Interviewer: The target is Protein FAM136A from Dinophyceae: MEEEARKFTEKFEQLQSRITKCVLPVEKKMAQCTLDCYKDMSDDKVVHRCAESCQQGYQQISKKIQNELQSLQSSVQSCQQSVIQRLSPKMEEARGNTSAMNAVQTEFEEGARRCLKEAEPQLPQLEARIKKILSQA

The starting nanobody, numbered sequentially along its chain, is: QVQLQESGGGLVQAGGSLRLSCKASGISSSNYLFTWYRQAPGKERELVALIISEWAQATVDSVKGRFTISRDNVQNTVYLEMNNLKPEDTAVYYCNAFNRRRREDYWGQGTQVTVSS

A model of the two together, with the target as the first chain:
């Protein structure tokens, strides 16, 4: 179980790293938008309102990306919580018994491994959805 | 020598929050299952949550959505973040570390959590 969780963590971190790179053009557009607000500095309220508008556009994109990342995390968590829910009666019976608790741990690890295997094919789909969000920015 | 030290317990009003810590010394982060248990007065000890890694963790149904378990491998510390606490969460909370390869487990001394209505 530890090895499979480590491999999944690495894949997710690599995906996040690739997304961070893909966000750079959107960050550049926001910075340019903000700079353009300062072309006429005759009214500070107009400049600041303009800059706030640039920031709002970026915030909407960032929120969409975070929602996509959270959907995968929630899916894995929900799957593993279903595994522990099915094990609850065995945990009550295993209380105070090291061998029985080891058996419960083994069943949890097997269930959690299956949850990660089910999540792995979702990673490229998640990346594609995030890249689509960024291309529409 | 493996030693576990719980901290972060205390008295809190219903609806409040606490974060428990389990500091592990004398272990590497890679070979242990960490588990939080609790025992209320007059009741048997029960499982609350367990963690192997960020992607291999769970909480039991009675605390689902309210408690979160996490692990800091640099600090060798396991956390139990408890939100929306209820009087029925009142218990002594114990940290356990189990080495599956050696079939050894270690227990902390526990930390008291008291939730007033």
């Amino acid at each position: 179980m530890e090895e499979e969780a480590r491999k999944f963590t690495e894949k997710f971190e690599q995906l996040q790293s690739r997304i961070t790179k893909c966000v750079l053009p959107v960050e550049k557009k926001m910075a340019q938008c903000t700079l353009d607000c300062y072309k006429d500095m005759s009214d500070d309220k107009v400049v600041h309102r303009c800059a706030e508008s640039c920031q709002q556009g970026y915030q909407q994109i960032s929120k969409k990306i975070q929602n996509e990342l959270q959907s995968l995390q929630s899916s894995v968590q929900s799957c593993q919580q279903s595994v522990i829910q099915r094990l609850s009666p065995k945990m009550e019976e295993a209380r105070g018994n090291t061998s029985a608790m080891n058996a419960v741990q083994t069943e949890f690890e097997e269930g959690a491994r299956r949850c990660l295997k089910e999540a792995e094919p979702q990673l490229p789909q998640l990346e594609a959805r995030i890249k689509k969000i960024l291309s529409q920015a | 020598q493996v030693q576990l030290q719980e901290s972060g317990g205390g008295l809190v009003q219903a609806g409040g929050s606490l974060r428990l810590s389990c500091k592990a010394s004398g272990i590497s982060s890679s070979n242990y299952l960490f588990t939080w248990y609790r025992q209320a007065p007059g009741k048997e000890r029960e499982l609350v949550a367990l963690i192997i890694s960020e992607w291999a963790q769970a909480t039991v149904d009675s605390v689902k959505g309210r408690f979160t378990i996490s692990r800091d491998n640099v600090q060798n510390t396991v956390y139990l973040e408890m939100n929306n606490l209820k009087p029925e969460d009142t218990a002594v909370y114990y940290c356990n570390a189990f080495n599956r390869r050696r079939r050894e487990d270690y227990w902390g001394q526990g930390t008291q959590v008291t939730v007033s209505s």

Designer: Every structure and outcome here is a computed prediction, not a measurement.

Interviewer: In the first round, does the binder gain or lose affinity with R100->S?

Designer: It is predicted to lose affinity. In CDR3, R100 lies against target T106, hydrogen-bonds to it and forms a salt bridge with E109. The serine variant has no reliable pose, probably because serine lacks the reach and charge for that job.

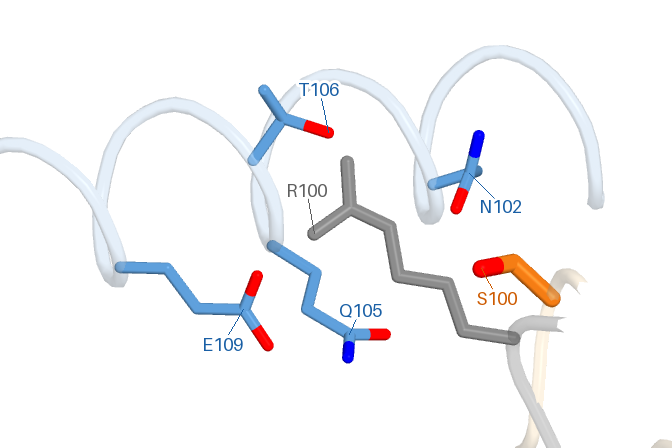
R100->S laid onto the earlier pose, with the old side chain gray, the new one orange, and target N102, Q105, T106 and E109 blue. Each close-up shows one of several predicted models, with close polar atoms joined by dashes; the text goes by what most predictions agree on, which may be fewer bonds.

Interviewer: Does L33->P help or hurt?

Designer: It hurts badly in the prediction. L33 in CDR1 rests against target Q105, and with proline the complex cannot be placed with confidence. Proline may distort the backbone as well as shorten the side chain.

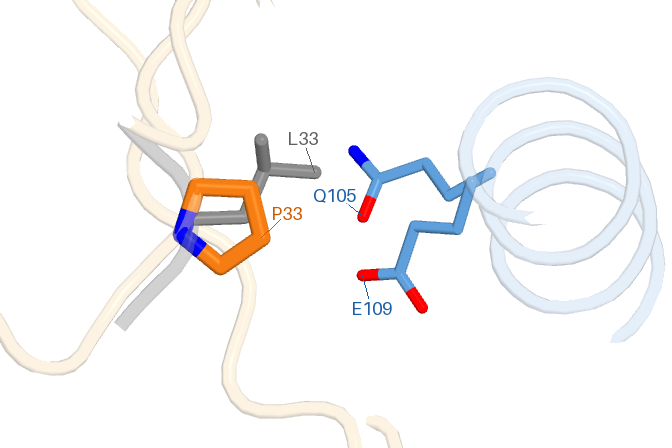
L33->P beside target Q105 and E109.

Interviewer: Is Q57->R predicted to bind more strongly?

Designer: No, it appears comparable, so the glutamine stays. This CDR2 residue hydrogen-bonds to target Q80 through its backbone, which arginine does equally well. Hydrogen bonds from binder R45, T59 and D61 to target R95, Q81 and Q85 disappear at no evident cost.

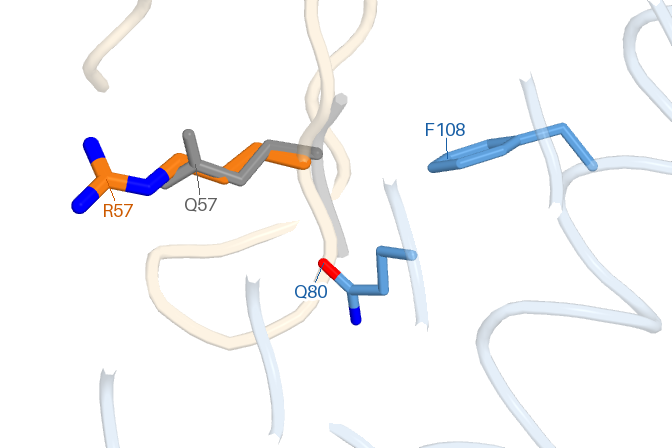
Q57->R with target Q80 and F108.

Interviewer: Should I expect F34->M to boost binding?

Designer: Yes, a boost is predicted, and this becomes the running best. Neither side chain at this CDR1 position keeps contact with the target. However, binder L33 now meets target F108, and binder T35 and Y37 hydrogen-bond to target Q105, while the same bonds as in the previous round drop away. I infer that the flexible methionine lets its neighbours settle differently.

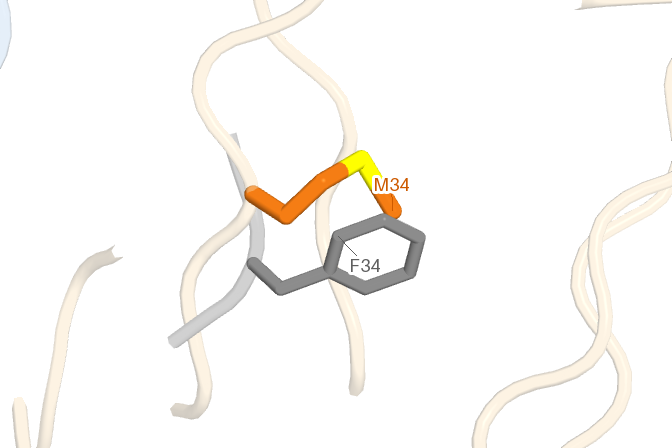
F34->M, with no target residue close enough to draw.

Interviewer: Does W55->A reduce binding?

Designer: Yes, a large reduction is predicted. W55 in CDR2 nestles among target F8, T9, F12, L72, Q73 and V76, with a backbone hydrogen bond to Q80. Alanine gives no dependable pose. Its methyl group would leave that largely hydrophobic pocket empty, which suggests the tryptophan is an anchor.

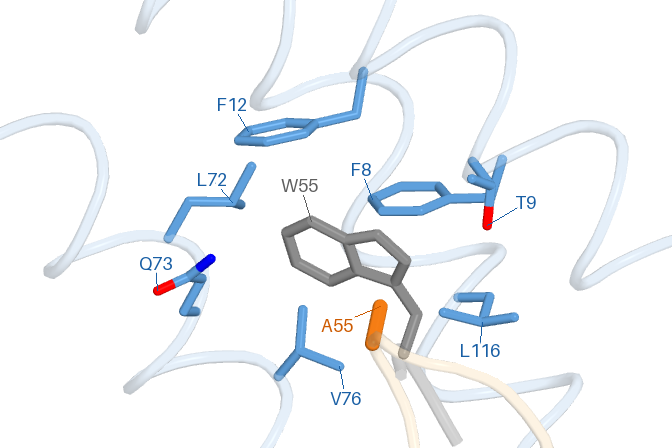
W55->A laid onto the earlier pose, among target F8, T9, F12, L72, Q73, V76 and L116.

Interviewer: Does S53->F gain or lose affinity against the running best?

Designer: It loses a great deal of predicted affinity. S53 in CDR2 only grazes target A5, and the phenylalanine variant finds no convincing placement. A bulky ring may crowd the target or upset the loop carrying W55.

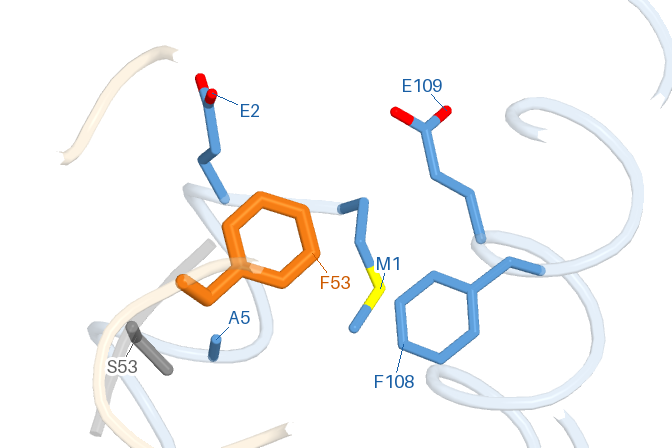
S53->F near target M1, E2, A5, F108 and E109.

Interviewer: Does Y32->H help or hurt?

Designer: It is predicted to hurt. Neither residue at this CDR1 site holds a target contact, yet the pose shifts. Binder Y37 leaves target M101 and joins binder R45 against target R95. Binder L33 loses target F108, and T35 loses its bond to Q105. The tyrosine may support the loop's shape, though the contacts do not show how.

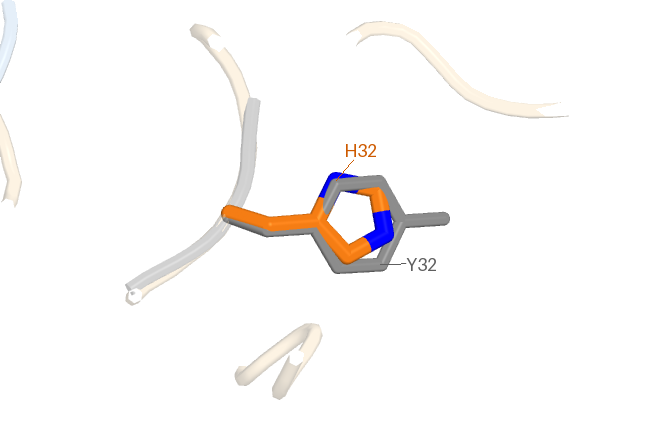
Y32->H, with the old binder laid onto the new pose and no target residue close enough to draw.

Interviewer: Is L50->K predicted to bind more strongly?

Designer: No, it appears far weaker. L50 in CDR2 sits against target I84, Q105 and F108, and lysine leaves the pose unresolved. The likely problem is burying a charge on a mostly nonpolar surface.

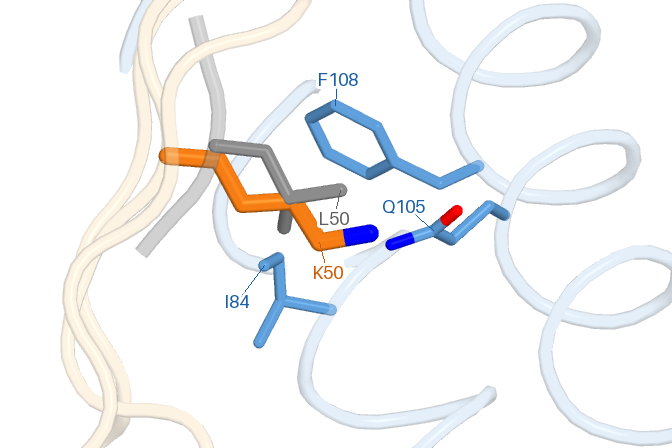
L50->K with target I84, Q105 and F108.

Interviewer: Should I expect a boost from E54->L?

Designer: No, expect a steep decline in modelled binding. E54 in CDR2 just brushes target T9, and the leucine variant has no trustworthy pose. So faint a contact does not explain the loss, though the loop may need a polar residue here.

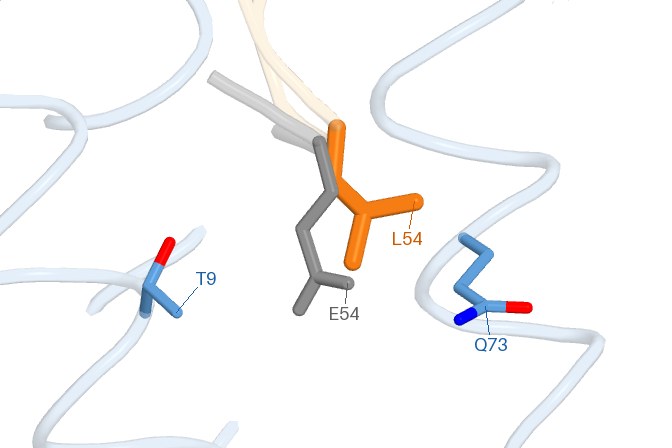
E54->L near target T9 and Q73.

Interviewer: Does N96->L reduce binding?

Designer: Yes, predicted binding falls sharply. In the running best, N96 of CDR3 hydrogen-bonds to target Q105, and with leucine no clear pose emerges. Leucine is similar in size but has no amide, so the lost polarity is a plausible cause.

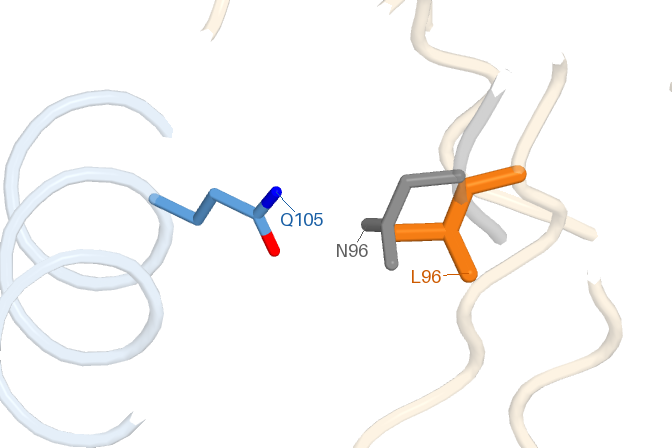
N96->L beside target Q105.

Interviewer: Does D105->M gain or lose affinity?

Designer: It gains predicted affinity and becomes the running best, with F34->M retained. The binder's D105 in CDR3 hydrogen-bonds to target N102, whereas methionine lies along target R95, G96, T98 and M101. The pose shifts: binder T35 trades its bond to target Q105 for contact with M91, binder Y37 moves from target M101 to R95, and binder L33 leaves target F108. Binder R45 also nears the like charge of R95.

Some of these changes also accompany Y32->H, so I suspect the benefit comes from the long nonpolar side chain fitting the target's loop and flanking helix ends.

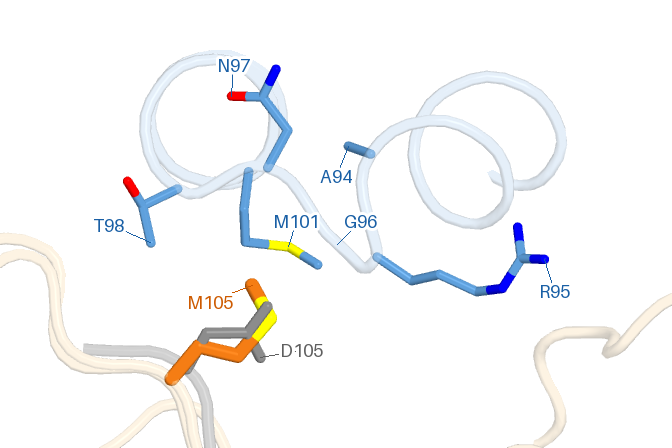
D105->M, with the old binder laid onto the new pose, beside target A94, R95, G96, N97, T98 and M101.

Interviewer: Does A58->I help or hurt?

Designer: The prediction is that it hurts severely. Both side chains at this CDR2 position touch target Q80, I84 and F108, so the added bulk finds no new partner. Meanwhile, binder Q57 and D61 lose their backbone hydrogen bonds to target Q80 and Q85, although R45 does move away from target R95. Isoleucine probably wedges apart a spot that alanine already fills.

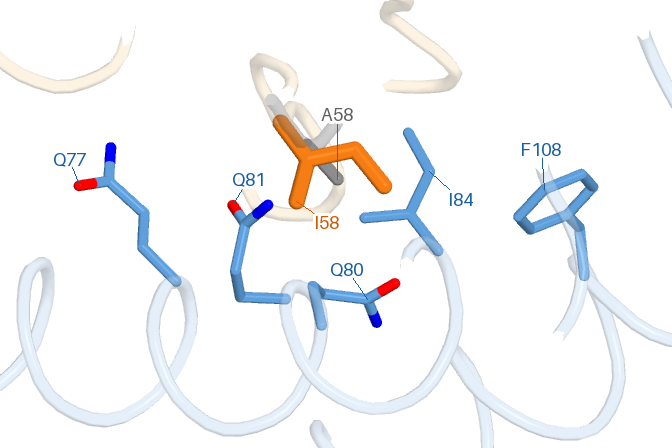
A58->I with target Q77, Q80, Q81, I84 and F108.

Interviewer: Is R100->L predicted to bind more strongly?

Designer: No, it appears much weaker. By now R100 lies against target N102 and T106, hydrogen-bonds to both and keeps its salt bridge with E109. Leucine, like serine, yields no settled pose. Neither a small polar residue nor a hydrophobic one replaces arginine, which points to its length and charged tip.

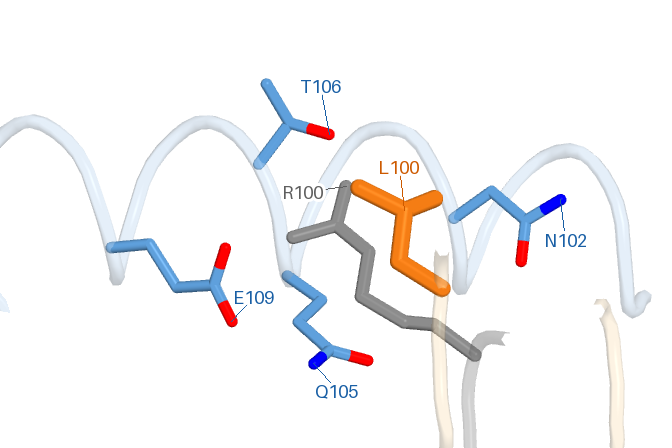
R100->L with target N102, Q105, T106 and E109.

Interviewer: Should I expect A56->V to boost binding?

Designer: Yes, the prediction shows a boost, and it joins the running best. A56 in CDR2 only skims target M1, Q80 and F108, while valine makes firm contact with F108. Next door, binder W55 exchanges target L116 for L72. Unlike position 58, this site seems to have a small gap that a branched side chain can fill.

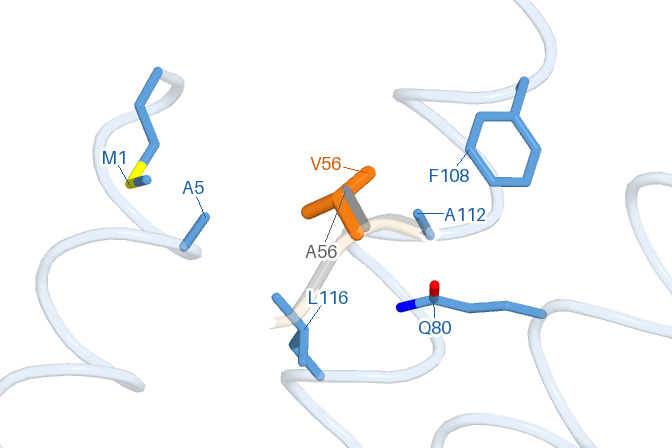
A56->V near target M1, A5, Q80, F108, A112 and L116.

Interviewer: Does I52->S reduce binding?

Designer: Yes, a reduction is predicted. I52 in CDR2 leans on target F108 and E109, but serine keeps no stable contact. Binder A58 also loses target F108, and T35 loses M91. Binder E44 gains a salt bridge with target R95 and binder F98 reaches target Q105, but these apparently cannot make up for the lost nonpolar cover on F108.

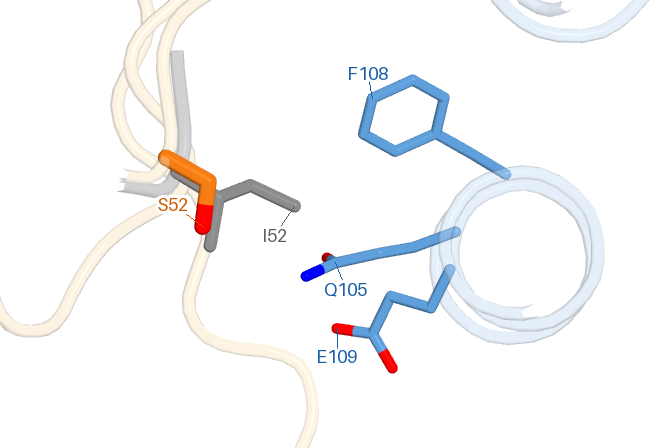
I52->S with target Q105, F108 and E109.

Interviewer: Which design is best overall?

Designer: It is F34->M + A56->V + D105->M, with a confidently modelled interface and far better predicted binding than the start. Its sequence is: QVQLQESGGGLVQAGGSLRLSCKASGISSSNYLMTWYRQAPGKERELVALIISEWVQATVDSVKGRFTISRDNVQNTVYLEMNNLKPEDTAVYYCNAFNRRRREMYWGQGTQVTVSS

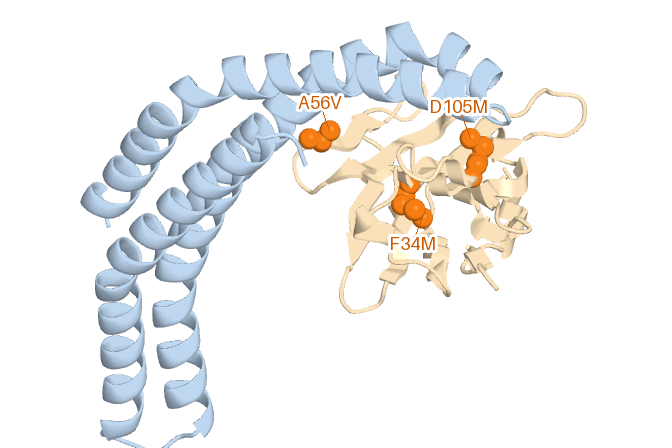
The final complex, with the target pale blue, the binder pale orange and the side chains that differ from the start as orange spheres.

Interviewer: What does this target want from a binder?

Designer: The predictions favor a closely fitted, hydrophobic CDR2. That means a large aromatic at binder position 55 for the pocket around target F8, F12, L72 and V76. Around target I84 and F108, it means aliphatic side chains of the appropriate size: L50, I52, V56 and a small A58.

In CDR3, they favor arginine at 100 for target T106 and E109, a polar asparagine at 96, and methionine at 105 for target R95, G96 and M101. In CDR1, they favor leucine at 33 against target Q105, along with Y32 and M34, which seem to act indirectly.

Position 57 tolerates arginine, but the predictions argue against proline at 33, a positive charge at 50, leucine at 54, added bulk at 53 or 58, and shrinking 52 or 55.